# Shaping a nanobody against a bacterial site-specific integrase

Target, a bacterial site-specific integrase: MKLDLCGKDYSKYVDIAKFSDKNPDKYDRKPYTKEQIDILWDLREDKYYQIILILIYTGLRIDELLSLEKENVHLNERYLDIVKSKTKSGIRKVPISDYIYPFIKNWYDSSECKFLLHTEEQKPFKYRNYYDSYFLPLMERLGFDQTPHCCRHTFISLLAEAKVSPTYTKIIAGHKGAMTMTEKVYTHIDMQYLIDAVNSVYYPKNIKNEKAIKM

Starting nanobody, numbered sequentially along the chain: EVQLVESGGGLVQPGGSLRLSCAASGFTFTEKTFIGWVRRAPGKGEELVARLYIRYSYTSYADSVKGRFTISADISKNTAYLQMNSLRVEDTAVYYCAKFDITPGGRREDYYYWGQGTLVTVSS

The two are predicted to dock like this:
Amino acid sequence: MKLDLCGKDYSKYVDIAKFSDKNPDKYDRKPYTKEQIDILWDLREDKYYQIILILIYTGLRIDELLSLEKENVHLNERYLDIVKSKTKSGIRKVPISDYIYPFIKNWYDSSECKFLLHTEEQKPFKYRNYYDSYFLPLMERLGFDQTPHCCRHTFISLLAEAKVSPTYTKIIAGHKGAMTMTEKVYTHIDMQYLIDAVNSVYYPKNIKNEKAIKM
Amino acid sequence: EVQLVESGGGLVQPGGSLRLSCAASGFTFTEKTFIGWVRRAPGKGEELVARLYIRYSYTSYADSVKGRFTISADISKNTAYLQMNSLRVEDTAVYYCAKFDITPGGRREDYYYWGQGTLVTVSS
Repeated sequence: MKLDLCGKDYSKYVDIAKFSDKNPDKYDRKPYTKEQIDILWDLREDKYYQIILILIYTGLRIDELLSLEKENVHLNERYLDIVKSKTKSGIRKVPISDYIYPFIKNWYDSSECKFLLHTEEQKPFKYRNYYDSYFLPLMERLGFDQTPHCCRHTFISLLAEAKVSPTYTKIIAGHKGAMTMTEKVYTHIDMQYLIDAVNSVYYPKNIKNEKAIKM
Repeated sequence: EVQLVESGGGLVQPGGSLRLSCAASGFTFTEKTFIGWVRRAPGKGEELVARLYIRYSYTSYADSVKGRFTISADISKNTAYLQMNSLRVEDTAVYYCAKFDITPGGRREDYYYWGQGTLVTVSS
């Protein structure tokens, strides 16, 4: 038993029974809505909400992001080099949009280990601990029911809404066929075209206004 | 010192309505404020009843109250509200207004600021 402080000493998370949602079509399944995206952007000063925004705007699988090493983050060239994936098509270069670049740079500059993302002890996140200690509690506090995989589905939906070609989408997201075309076609795709594509998706208007100038 | 003062509770028959108010002091509501209502019923733990992110009027409700309760806020009065319609006996509880501190320096631990609550009794 502990001393109460002025009747408002609640230093604990309130245990809330808010999962009455039946879970039928969920399959990692519903993208974030524009309102939810806008709320996440409002919270962008928090480095853990920055991770969620990185997932949304890179389309990375959570295991790809959590294992990403600093040597594979190319801040000047504006891409992430995904060199470990469950599939060959998952090995790819992912553009960094102008709008999430500051989040990647923030994590990069704070990392003292070989990984982009790190615990307070400068160790890589294990998925279970990241999910249980950060992602799920953040979603619960917002009243959101998305999973980390929903971030990738959100990205694909954002690209489709921006009319980014299926070919570019497959290259960025690491789908089969796009790697084959990239590897076999004599013409190359300039990273700047992929950066332009991810810059063209939905962002809140206030964020676009703030980023009208060069970084 | 953040203060949240709840009012508007009372005794009401099933099917009735009440409107709870939460006047805040020690901080000012902004468009980026998350405010909500939590209740503690006899023999049950705490339940998050309703939550509002003011800027987009983004709301979430416990399934037990969806369609019957409506959360709102008035920034100019620094006050949040819970309109409770079609009240049931199981809505009997002490209702607390809560401000959600969801950006505590990147740590998982969050702190809620709670008022003293207002009692709602639904009895036939």

All structures and binding changes here are computed predictions, not laboratory measurements.

## Across the binding loops

What does Tyr53Thr/Gly105Asn/Arg107Gly/Tyr111Phe do to the nanobody? Of these residues, only Tyr53 has substantial contacts, lying against target Ile39 and hydrogen-bonding to Asp42.

Prediction: Affinity is expected to fall sharply, and no reliable binding pose emerges. Losing Tyr53 is a plausible cause.

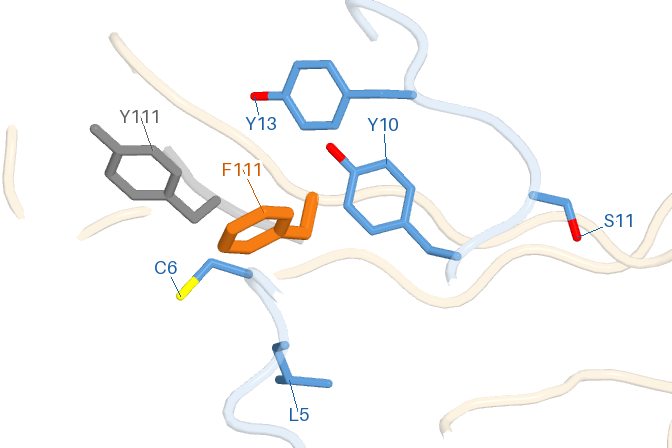
Tyr111Phe near target Ser11 and Tyr13, with the old side chain gray, the new orange and target residues blue. The close-ups each come from a single predicted structure, whose polar contacts are dashed; the text goes by what most predictions agree on, which may be fewer bonds.

How does Lys32Leu/Arg51Gly/Tyr111Leu/Tyr112Ala fare? Lys32 touches target Asp42, Arg51 hydrogen-bonds to the target backbone at Glu140 and Arg141, and both tyrosines only graze the surface.

Prediction: This is expected to reduce affinity greatly, leaving the pose uncertain. Glycine cannot supply arginine's side-chain hydrogen bonds, which may contribute.

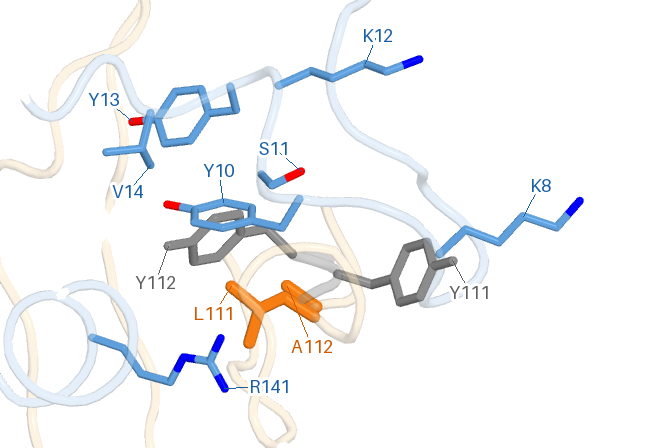
Tyr111Leu/Tyr112Ala near target Ser11 and Lys12.

What about Arg51Asn/Tyr53Asn/Tyr56Lys/Ile102Met? Besides the hydrogen-bonding Arg51 and Tyr53, this replaces Tyr56, against target Asp38 and Ile39, and Ile102, against target Leu43.

Prediction: A large affinity loss is expected. With no dependable pose and several contacts altered together, no single mutation can be blamed.

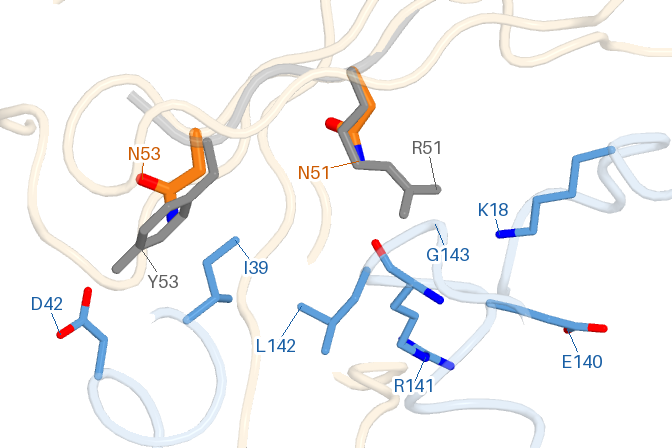
Arg51Asn/Tyr53Asn laid onto the earlier pose, near target Ile39, Asp42 and Arg141.

What happens with Tyr53Ser alone, replacing the ring beside target Ile39 and Asp42?

Prediction: It is expected to reduce affinity, so the starting design remains the current lead. The pose is unresolved; serine keeps a hydroxyl but probably lacks tyrosine's reach and packing surface.

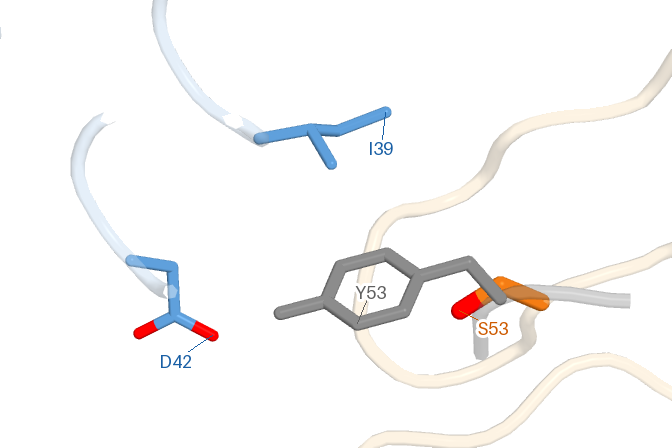
Tyr53Ser beside target Ile39 and Asp42.

## CDR1 and the middle of CDR3

Does Lys32Tyr/Phe34Tyr/Thr103His/Arg108Asn matter? Lys32 meets target Asp42, Phe34 rests on target Leu142, Thr103 brushes target Asp46, and Arg108 has no steady partner.

Prediction: Expected affinity is about unchanged, and the set is dropped. In a shifted pose, Tyr34 hydrogen-bonds to target Leu142's backbone, while His103 and Asn108 reach target Leu43 and Ser133. Extra contacts need not add up to a gain.

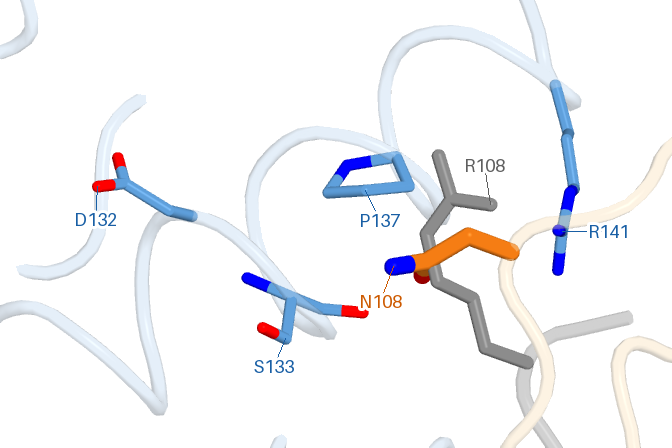
Arg108Asn near target Ser133 and Pro137.

And Lys32Tyr by itself, at the contact with target Asp42?

Prediction: This is expected to enhance affinity and becomes the current lead. Tyr32 touches the same residue, so the contacts offer no clear explanation, though a ring may pack better than flexible lysine.

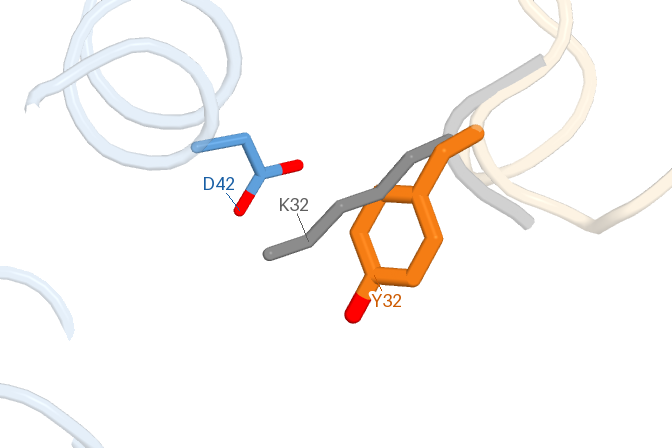
Lys32Tyr beside target Asp42.

What does Gly105Met do where glycine only skims target Asp46 and Tyr48?

Prediction: Little change in affinity is expected, and glycine stays. The pose shifts and methionine lies against target Tyr48 and Tyr134, a benefit perhaps offset by altered loop geometry.

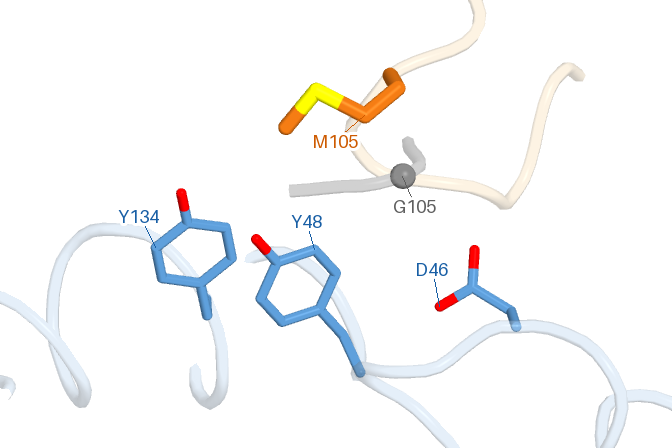
Gly105Met near target Asp46, Tyr48 and Tyr134.

## Aromatic contacts with the target helices

How does Tyr56Trp play out? In the current lead, Tyr56 touches target Glu35, Asp38 and Ile39 and hydrogen-bonds to Asp42.

Prediction: It is expected to reduce affinity sharply. Tryptophan keeps the hydrogen bond but loses target Glu35 as the pose moves, suggesting the larger ring fits this helix poorly.

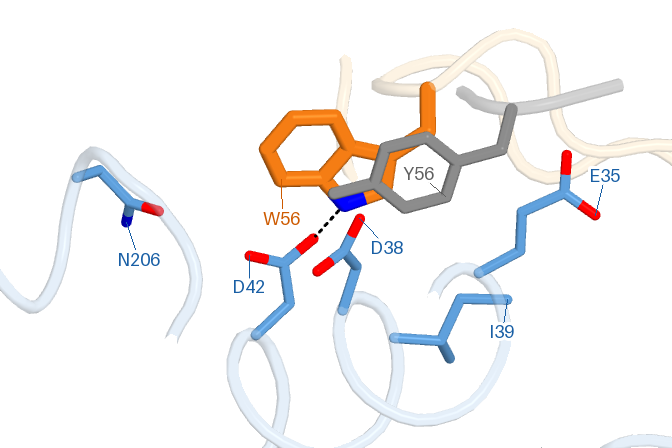
Tyr56Trp near target Glu35, Asp38, Ile39 and Asp42.

What comes of Phe34Glu/Ile102Leu/Thr103Ser/Tyr111Trp? Phe34 contacts target Leu142, Ile102 target Leu43 and Tyr49, and Thr103 target Tyr49, while Tyr111 grazes target Tyr13.

Prediction: Expected affinity drops steeply, with no trustworthy pose. Placing charged glutamate against a nonpolar leucine is one likely cost.

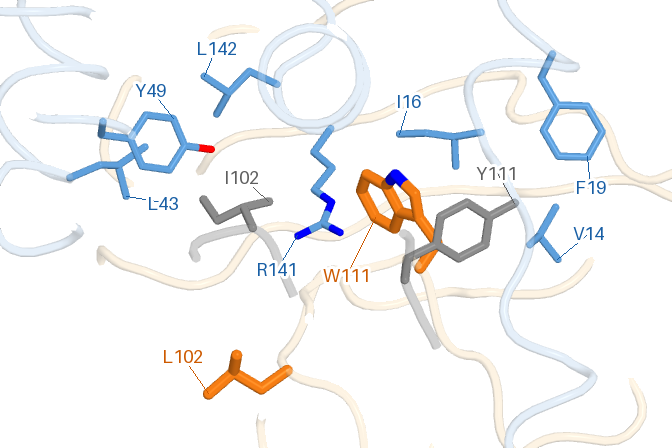
Ile102Leu/Tyr111Trp laid onto the earlier pose, near target Leu43, Tyr49 and Arg141.

What does Tyr111Trp do alone, replacing a ring that scarcely reaches target Tyr13?

Prediction: It is expected to enhance affinity greatly and joins Lys32Tyr in the current lead. Trp111 settles against target Pro137 and Arg141, whose ring and long side chain probably suit a broad aromatic face. As the pose shifts, binder Phe100 and Thr103 engage target Arg141, while binder Glu109 loses its hydrogen bond there. Binder Tyr58 gains one to target Leu142's backbone.

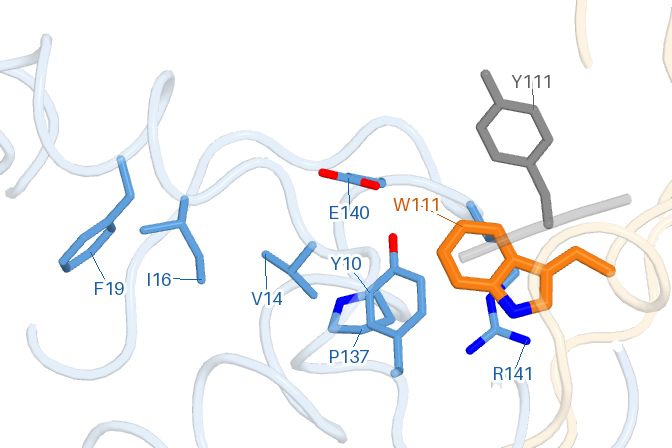
Tyr111Trp near target Pro137, Glu140 and Arg141.

What about Phe34Tyr, adding a hydroxyl to the ring now touching target Ile39 and Leu142?

Prediction: Much weaker binding is expected. The pose shifts, and Tyr34 leaves target Ile39 and hydrogen-bonds to target Leu142's backbone, while binder Tyr58 loses that bond. The tyrosines may compete, which could explain why Phe34Tyr is tolerated in the earlier combination, made before Tyr58 has this bond.

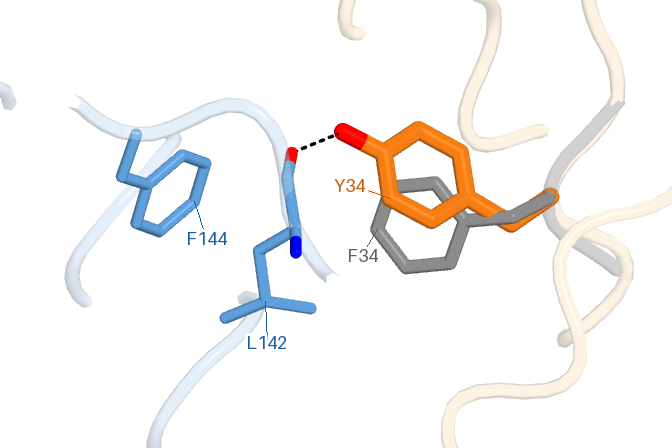
Phe34Tyr near target Leu142 and Phe144, with the old binder laid onto the new pose.

## CDR2 and CDR3

How does Arg55Lys/Tyr56Lys/Tyr58Phe/Pro104Gly fare? Arg55 forms a salt bridge and Tyr56 a hydrogen bond with target Asp42. Tyr58 bonds to target Leu142's backbone, and Pro104 nestles among target Asp46, Tyr48, Tyr49 and Tyr134.

Prediction: The set is expected to reduce affinity heavily. Lys55 keeps the salt bridge, Lys56 adds one to target Asp38, and Gly104's backbone bonds to target Asp46. These apparently cannot replace the lost tyrosine hydrogen bonds and proline packing.

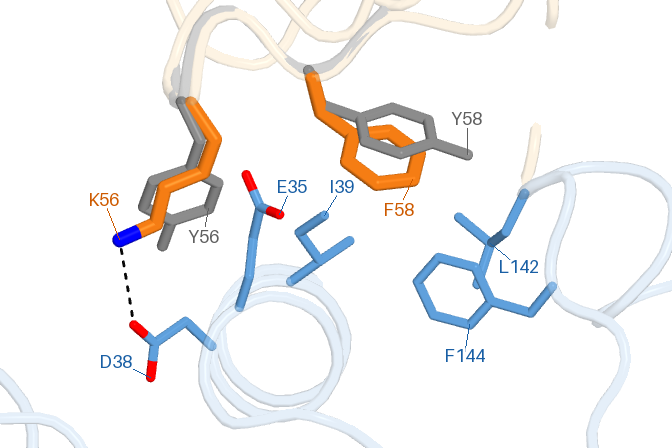
Tyr56Lys/Tyr58Phe near target Asp38, Ile39 and Phe144, with the old binder laid onto the new pose.

What follows from Tyr58His? Besides bonding to the target backbone, the tyrosine lies against target Glu35, Ile39 and Phe144.

Prediction: Affinity is expected to fall markedly. Histidine hydrogen-bonds to target Glu35 but loses Phe144 and the Leu142 bond, probably through shorter reach. Some CDR3 contacts also disappear as the pose moves.

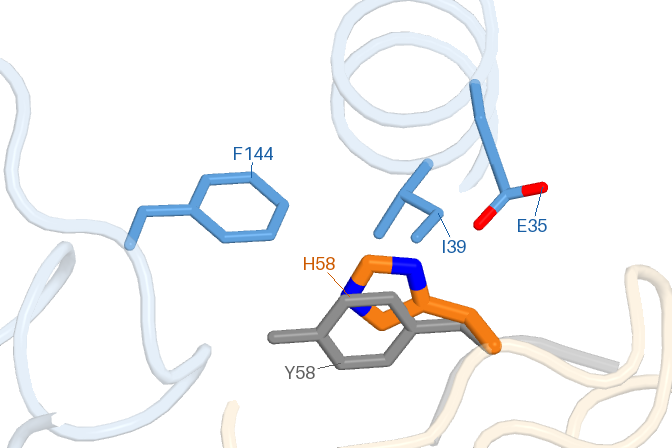
Tyr58His near target Glu35, Ile39 and Phe144, with the old binder laid onto the new pose.

What does Phe100Lys/Gly106Thr/Glu109Tyr/Trp111Pro change? Phe100 and Trp111 both lean on target Arg141, Trp111 also covers target Pro137, and the others lack stable partners.

Prediction: A large reduction in affinity is expected. In a different pose, Lys100 and Thr106 hydrogen-bond to target Arg141, while Tyr109 and Pro111 make no lasting contact. The lost aromatic packing probably matters most.

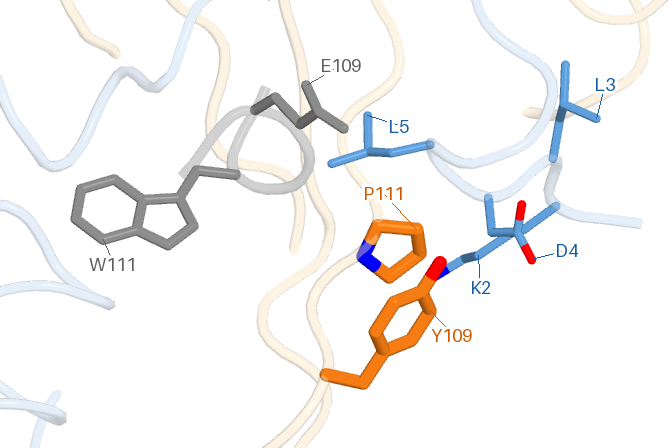
Glu109Tyr/Trp111Pro with target Lys2 through Leu5, the old binder laid onto the new pose.

What is the effect of Phe34Met/Asp101Asn/Ile102Leu/Pro104Ser? Phe34 touches target Ile39 and Leu142, Asp101's backbone bonds to target Arg141, and Ile102 meets target Leu43, Tyr49 and Arg141. Pro104 sits against target Asp46 and the neighbouring tyrosines.

Prediction: Together these are expected to enhance affinity, and all enter the current lead. Met34 retains target Leu142, Asn101 keeps the backbone bond, and Leu102 additionally reaches target Leu142. Ser104 preserves the tyrosine packing and adds hydrogen bonds to target Asp46 and Tyr49. Those bonds may help, though no mutation is isolated.

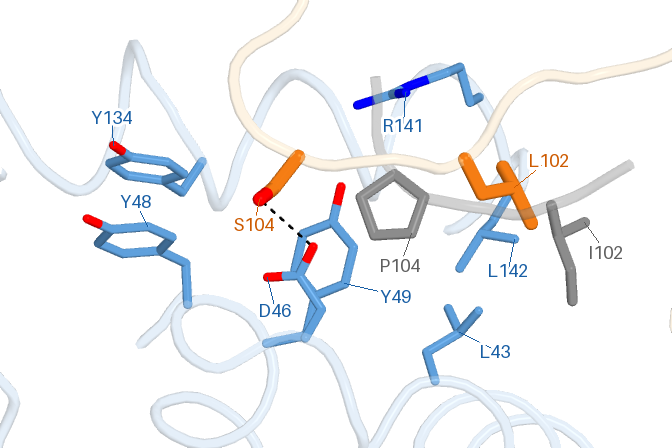
Ile102Leu/Pro104Ser near target Leu43, Asp46, Tyr49 and Leu142.

## The whole interface

The best design carries Lys32Tyr/Phe34Met/Asp101Asn/Ile102Leu/Pro104Ser/Tyr111Trp and is predicted to bind far better than the start.

Final sequence: EVQLVESGGGLVQPGGSLRLSCAASGFTFTEYTMIGWVRRAPGKGEELVARLYIRYSYTSYADSVKGRFTISADISKNTAYLQMNSLRVEDTAVYYCAKFNLTSGGRREDWYYWGQGTLVTVSS

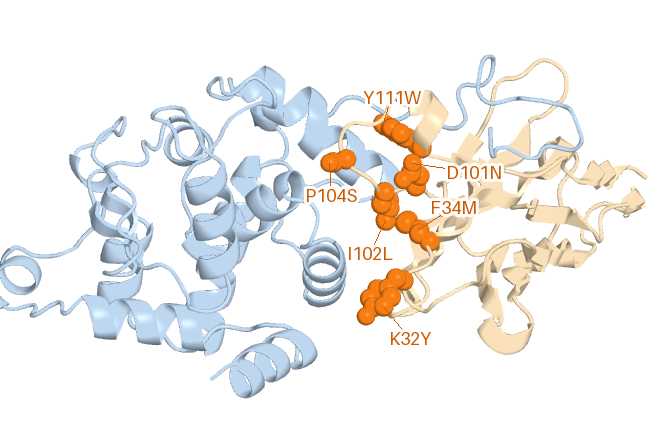
The final complex, with the target pale blue, the binder pale orange and mutated side chains as orange spheres.

The predictions favor aromatic side chains against two helical stretches of the target. Along target Glu35 to Asp42, they favor binder tyrosines at 32, 53, 56 and 58, the last three combining packing with hydrogen bonds, alongside Arg55's salt bridge. Around target Pro137 to Leu142, binder Trp111 gives the clearest gain, accompanied by Phe100's ring and Arg51's bonds to the target backbone.

Between these stretches, the predictions favor nonpolar binder residues at 34 and 102 and a small hydrogen-bonding one at 104, though the final choices are supported only as a group. They argue against shrinking Tyr53 or Tyr58, enlarging Tyr56, putting polar groups at 34 once Trp111 is present, and assuming that any added contact will help.